# Tuning a minibinder against YdfZ

The target is the selenium delivery protein YdfZ, from Enterobacteriaceae.

Target sequence: MSPVMRGNPRALAVSLKGENTMMTYDRNRNAITTGSRVMISGTGHTGIIKAIESEGLDAGQIRRGKTVIVEGCEGKFAPVELIRLGMN

Starting minibinder sequence: SRLKRQIARLKGLIKKYVALIIKYNLLKQGASGGTARKYMRRINRYIGKNEKANALLKRKKAELAQ

The predicted pose of the binder on its target:
Amino acid sequence: MSPVMRGNPRALAVSLKGENTMMTYDRNRNAITTGSRVMISGTGHTGIIKAIESEGLDAGQIRRGKTVIVEGCEGKFAPVELIRLGMN
Amino acid sequence: SRLKRQIARLKGLIKKYVALIIKYNLLKQGASGGTARKYMRRINRYIGKNEKANALLKRKKAELAQ
């Protein structure tokens, strides 16, 4: 998991007040952040990332942990189970 | 019953569309120029199909629960 982030900015590059400015990487190593449209690979449900809970976590913990809140979807999701949609 | 068969078919379609979206999203990462644009168009097509299938599945599940 950690090798997939080699050469990229850390997922914690900018974390102001523990808010939703965090960047991490989806299942296919595409960047995701608050405002990204994603699909949950297990269900096919789609939504907009509301927040990524990163405080006290390293990049690998963020990517594999249930750290992502998706608007309109119940529960939390791991970045590795998400697929970023609308790449522009 | 007919509703249960329709629900099973829709679940199968959603699973297929999800797999295709994941596949083409990965292929797009390794592509550039016109090839990457081709994969993006395919991704967008399957996102549309997936969303329609999910909406229909929701309706069919609601019908079954009545």
């Amino acid at each position: 998991m950690s090798p997939v982030m080699r050469g990229n900015p850390r997922a914690l590059a900018v974390s102001l007040k523990g808010e939703n400015t965090m960047m991490t990487y989806d299942r296919n190593r595409n960047a995701i952040t608050t405002g990204s449209r994603v699909m949950i690979s297990g269900t096919g449900h789609t939504g907009i990332i509301k927040a990524i809970e990163s405080e006290g976590l390293d990049a690998g913990q963020i990517r594999r942990g249930k750290t992502v809140i998706v608007e309109g979807c119940e529960g939390k999701f791991a970045p590795v189970e998400l697929i970023r949609l609308g790449m522009n | 019953s007919r509703l249960k068969r329709q629900i099973a078919r829709l679940k199968g379609l959603i699973k297929k569309y999800v797999a295709l979206i994941i596949k083409y999203n990965l292929l797009k990462q390794g592509a550039s120029g016109g090839t990457a644009r081709k994969y993006m168009r395919r991704i967008n097509r399957y996102i549309g199909k997936n969303e329609k299938a999910n909406a229909l599945l929701k309706r069919k599940k609601a019908e079954l629960a009545q």

All structures and binding changes described here are computed predictions, not measurements.

## 1. N54Q

The N54Q candidate comes out ahead of the starting design in the prediction. Asn54, on the binder's second helix, only grazes the target's Thr43, Gly44 and His45. Glutamine carries the same amide one carbon farther out and hydrogen bonds to His45 and the Thr43 backbone. That reach may be what helps in this setting, and the candidate becomes the running best.

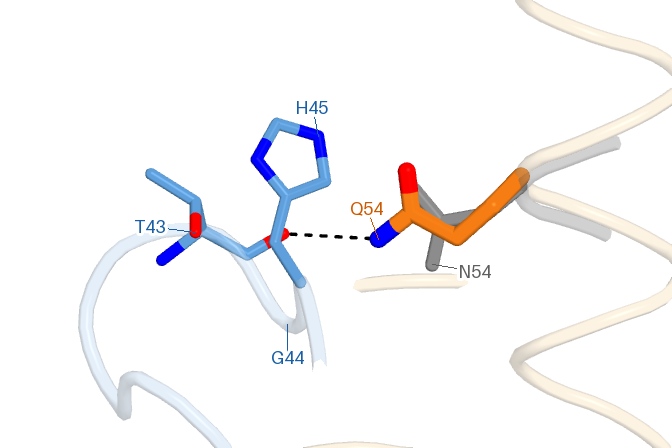
N54Q beside target Thr43, Gly44 and His45, with the old side chain gray, the new one orange and target residues blue. These views use one predicted model apiece and draw its polar contacts as dashes; some don't hold up in repeat predictions, and the text doesn't count them.

## 2. N25L, M40N and N50Y

Combining N25L, M40N and N50Y sharply reduces predicted binding. In the running best, binder Asn25 hydrogen bonds to target Asn30 and the Arg84 backbone, binder Asn50 bonds to the target's Gly44 backbone, and binder Met40 makes only glancing contact. The candidate cannot be placed reliably on the target. Losing the asparagine amides is a plausible cause, but no mutation can be singled out.

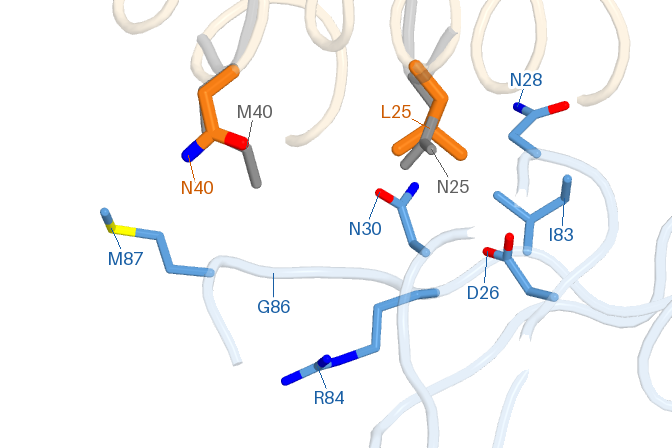
N25L and M40N laid onto the running best's pose, near target Asn30, Arg84 and Met87.

## 3. E51M

E51M leaves predicted binding about unchanged. Glu51, on the binder's second helix, forms a salt bridge with target Arg37, which the uncharged methionine hardly contacts. The charge pair therefore seems dispensable, though the running best keeps it.

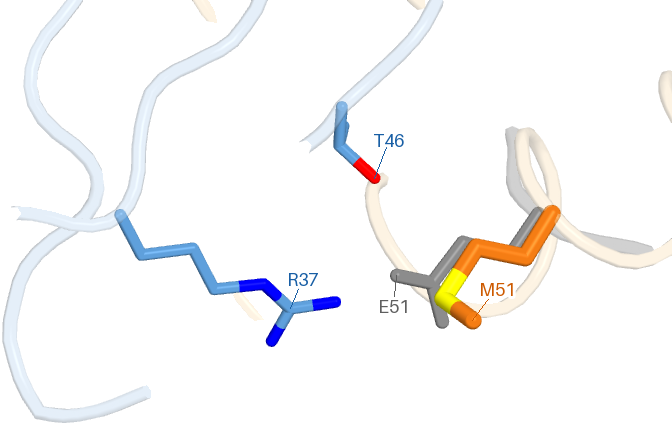
E51M with target Arg37 and Thr46.

## 4. V18L, I22W and N50Y

Together, V18L, I22W and N50Y are expected to hurt badly. On the binder's first helix, Val18 normally rests against target Met39 and Ser41, and Ile22 against target Arg27 and Ile83. All the replacements are bulkier, and tyrosine removes the amide that bonds to target Gly44. Crowding is possible, but there is no dependable bound structure to confirm it.

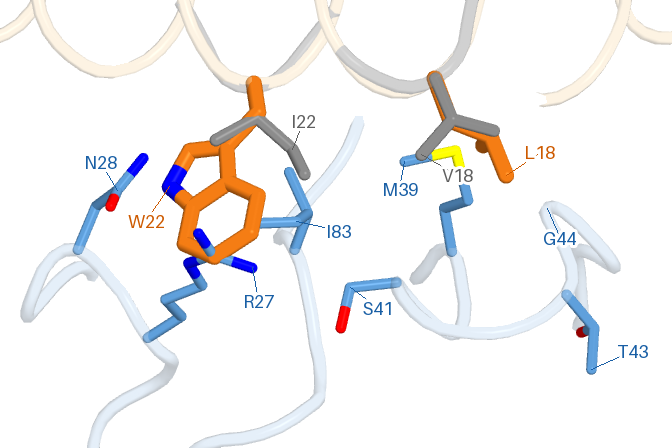
I22W and V18L overlaid on the running best's pose, near target Arg27, Met39, Ser41 and Ile83.

## 5. I21D, M40Q and Q54R

The candidate carrying I21D, M40Q and Q54R falls far behind in the prediction, and its position on the target is uncertain. Binder Ile21 had leaned on target Met39, a greasy neighbor that would poorly suit a charged aspartate. Gln54's amide and the lightly engaged Met40 also leave the binder, so the cause stays unresolved.

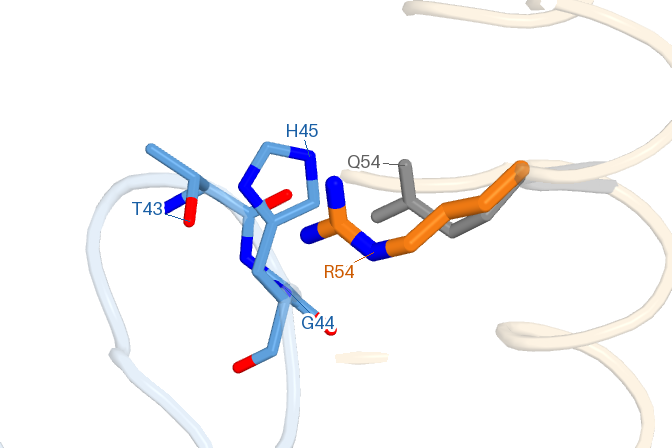
Q54R placed on the running best's pose, beside target Thr43, Gly44 and His45.

## 6. N50L

The predicted effect of N50L is negative. On the binder's second helix, leucine lies against target Met39 and Gly44 but cannot reproduce asparagine's hydrogen bond to the Gly44 backbone. Binder Gln54 also loses its bond to target His45. Nonpolar contact appears to be a poor substitute here.

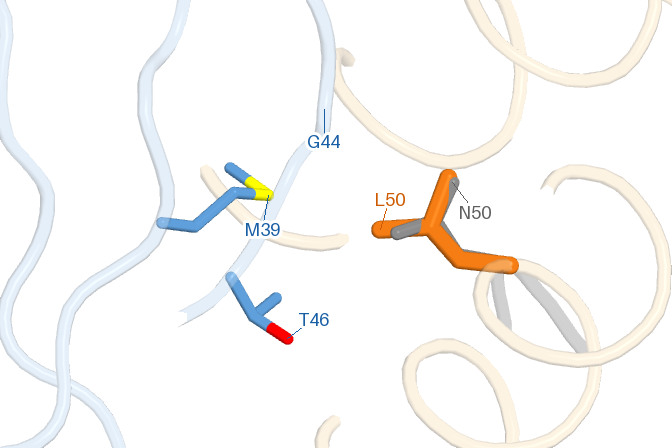
N50L among target Met39, Gly44 and Thr46.

## 7. V18L

On its own, V18L greatly reduces predicted binding. Leucine retains valine's contacts with target Met39 and Ser41 and adds Gly44. Elsewhere, however, binder Ile22 and Gln29 lose their packing against target Arg27 and Asn30, respectively, and binder Gln54 loses its bond to target His45. The larger side chain may be nudging the whole binder out of place.

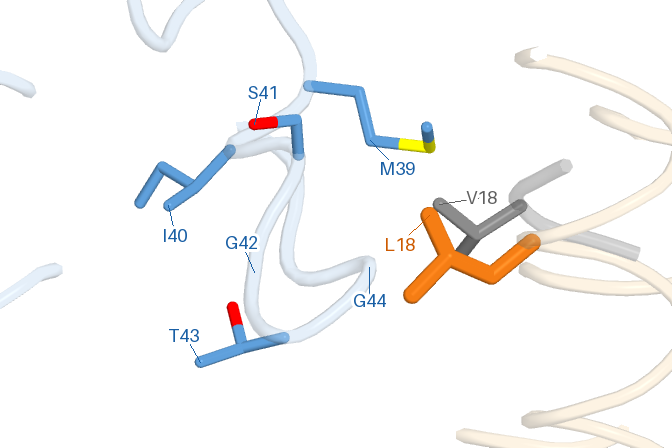
V18L against the target stretch from Met39 to Gly44.

## 8. L26G

L26G comes out roughly level in the prediction. Leu26, on the binder's first helix, sits against target Asn28. Glycine gives up most of that contact, and binder Gln29 stops packing against target Asn30. Neither contact looks essential, but Leu26 stays in the running best.

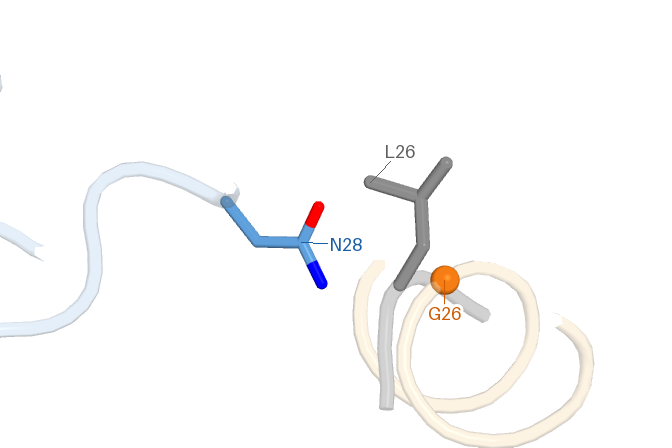
L26G next to target Asn28.

## 9. V18Q

V18Q has a strongly negative predicted effect. Glutamine still meets target Met39 and trades Ser41 for Gly42, hydrogen bonding to its backbone. Farther along the binder's helix, Ile22, Asn25 and Gln29 lose packing against target Arg27, Ile83 and Asn30, respectively. Again, a longer side chain seems to gain local contact at its neighbors' expense.

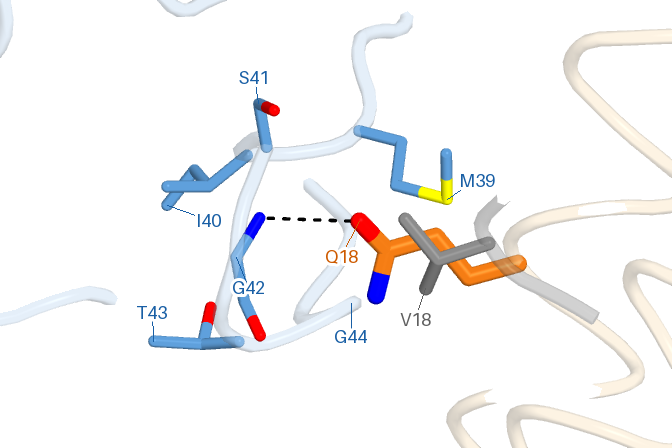
V18Q near target Met39, Ser41 and Gly42.

## 10. V18H

With V18H, predicted binding drops steeply. No trustworthy bound arrangement emerges, so new contacts cannot be read. A rigid, polar ring probably fits poorly where the binder's compact valine meets target Met39 and Ser41.

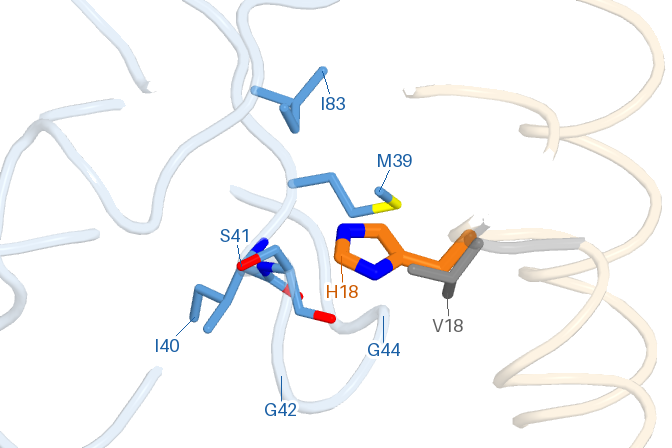
V18H superimposed on the running best's pose, near target Met39, Ser41 and Ile83.

## 11. Q29N, K38R and I47V

Predicted binding improves with Q29N, K38R and I47V, and all three enter the running best. On the binder's first helix, Asn29 preserves glutamine's hydrogen bonds to target Asn30 and the Asn28 backbone, without its packing. On the second, Val47 rests on target Leu85 as isoleucine did, while neither lysine nor arginine at position 38 has a lasting target partner. The shorter side chains still reach, but these contacts do not reveal which mutation helps.

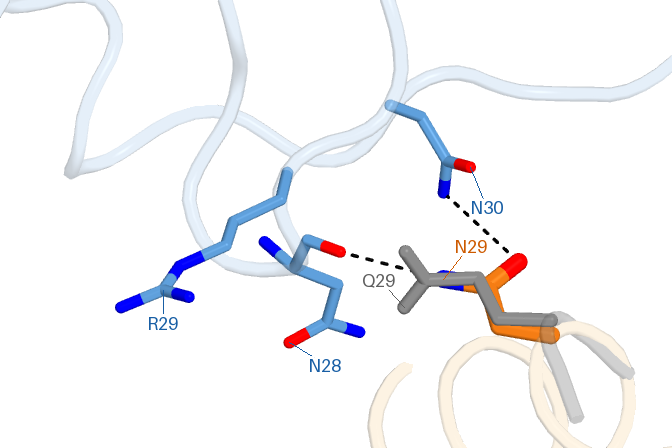
Q29N alongside target Asn28, Arg29 and Asn30.

## 12. V18R, I22N and N25H

The combination of V18R, I22N and N25H comes out behind in the prediction. Binder Arg18 stretches across target Met39 and Gly42 through Gly44, bonding to the Ser41 and Gly42 backbones. Binder Asn22 swaps packing against target Arg27 for hydrogen bonds to Arg27 and Asn28, while binder His25 keeps asparagine's partners. Polar groups must shed water to pair up, so the added bonds may not repay their cost. The individual effects cannot be separated here.

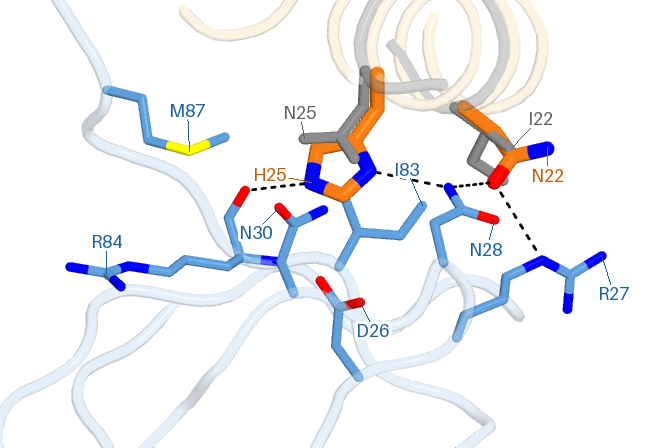
N25H and I22N with target Arg27, Asn28, Asn30 and Ile83.

## 13. K52R

K52R is expected to make little difference and is not carried forward. This swap on the binder's second helix preserves the positive charge, and neither side chain consistently reaches the target.

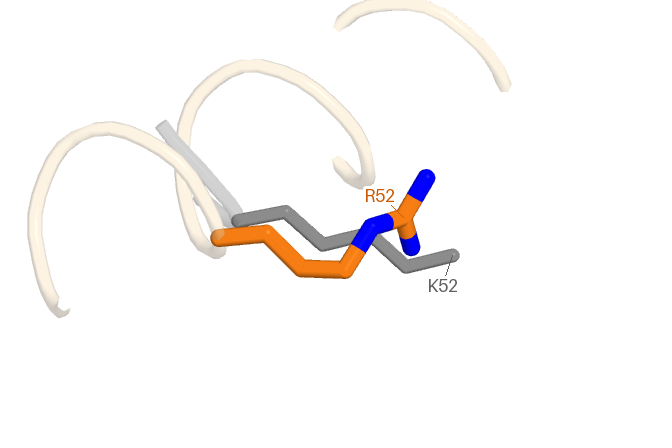
K52R, with no target residue near enough to draw.

## 14. L26T, N50Q and Q54T

L26T, N50Q and Q54T put this candidate far behind in the prediction. Binder Gln50 still bonds to the target's Gly44 backbone, but binder Thr26 only skims target Asn28, and Thr54 forfeits the bonds to target Thr43 and His45. Although binder Met40 gains contact with target Gly86, Ile22 loses target Arg27 and Asn25 loses its bond to target Asn30. Such scattered changes suggest a shifted fit, with no single mutation clearly responsible.

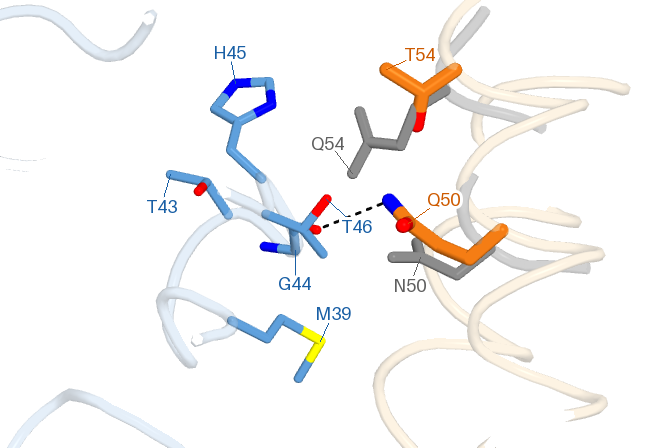
N50Q and Q54T facing target Thr43, Gly44 and His45.

## 15. I43M

I43M is expected to help, and it joins the running best. Neither isoleucine nor methionine at this spot on the binder's second helix makes sustained contact with the target, and binder Glu51 loses a hydrogen bond to target Thr46. The contacts do not explain the gain.

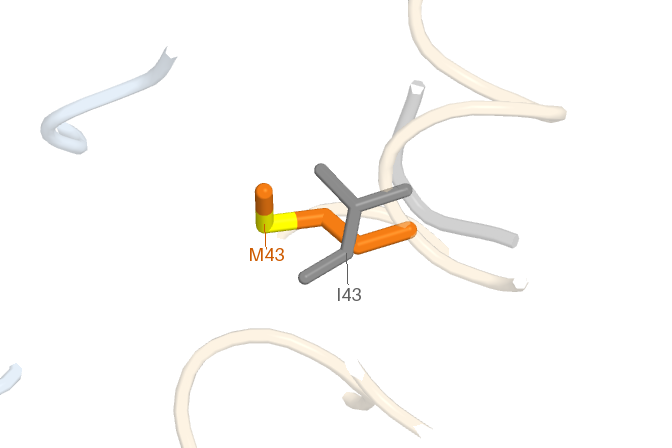
I43M, with no target residue within drawing range.

## 16. N25H

Alone, N25H reduces predicted binding. Like the binder's asparagine, histidine touches target Ile83 and hydrogen bonds to Asn28, Asn30 and the Arg84 backbone. It even adds packing and a bond to target Asp26, but the backbone hydrogen bond linking binder Ile22 to target Asn28 disappears. The ring may be too large to sit here without disturbing its surroundings.

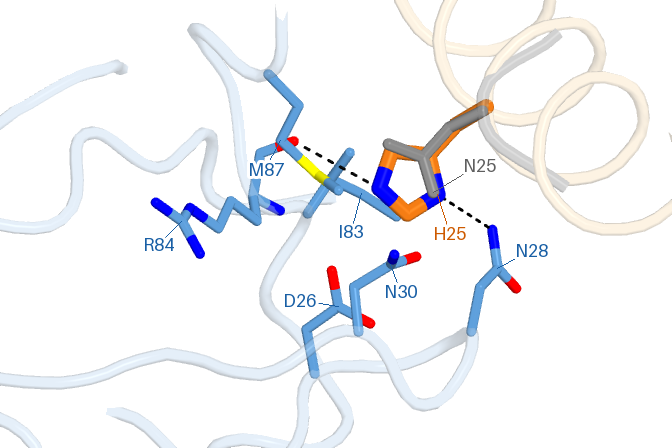
N25H amid target Asp26, Asn28, Asn30, Ile83 and Arg84.

## 17. Q54N

Predicted binding is essentially unchanged by Q54N, so the running best keeps Gln54. That glutamine now bonds to the backbones of target Thr43 and Gly44. Asparagine merely brushes them, while binder Glu51 regains its bond to target Thr46, perhaps compensating. Since this reverses the first mutation, glutamine's advantage appears to depend on the surrounding sequence.

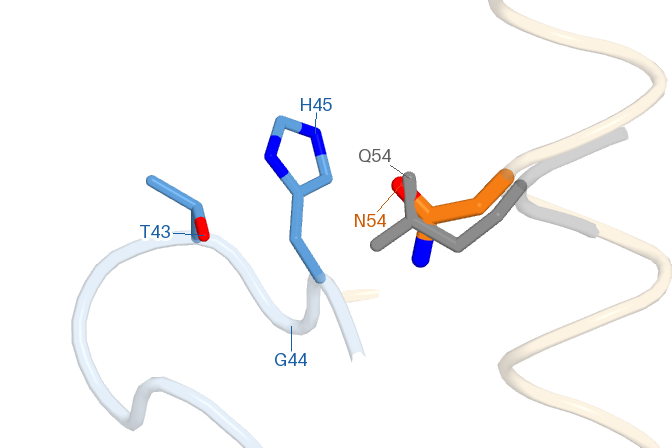
Q54N beside target Thr43, Gly44 and His45.

## The final design

Candidate 15 is the overall best. It carries Q29N, K38R, I43M, I47V and N54Q, has a confidently modelled interface, and comes out far ahead of the start in the prediction.

Final sequence: SRLKRQIARLKGLIKKYVALIIKYNLLKNGASGGTARRYMRRMNRYVGKNEKAQALLKRKKAELAQ

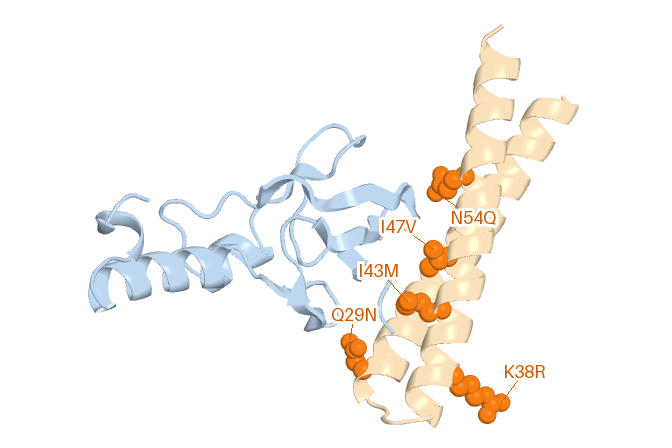
The final complex, with the target pale blue, the binder pale orange and side chains that differ from the start as orange spheres.

## What YdfZ wants from a binder

On the binder's first helix, the predictions favor closely fitting nonpolar side chains followed by short amides. Val18 and Ile21 cover target Met39, and Ile22 meets target Arg27 and Ile83. Binder Asn25 and Asn29 hydrogen bond to target Asn28 and Asn30, with Asn25 also holding the target's Arg84 backbone.

On the second helix, they favor Asn50 against the target's Gly44 backbone and a nonpolar residue such as Val47 against target Leu85. Binder Met40 lies on target Met87 and Asn88, though its contribution is never isolated. Binder Met43 is preferred for unclear reasons, and Gln54 helps in only one of the settings tried. Binder positions 26, 51 and 52 tolerate the single mutations made there.

The predictions argue most strongly against enlarging binder Val18, and also against histidine at position 25 or leucine at 50. At these positions, a side chain that adds local contacts can cost others across the interface, so the compact residue is the favored choice.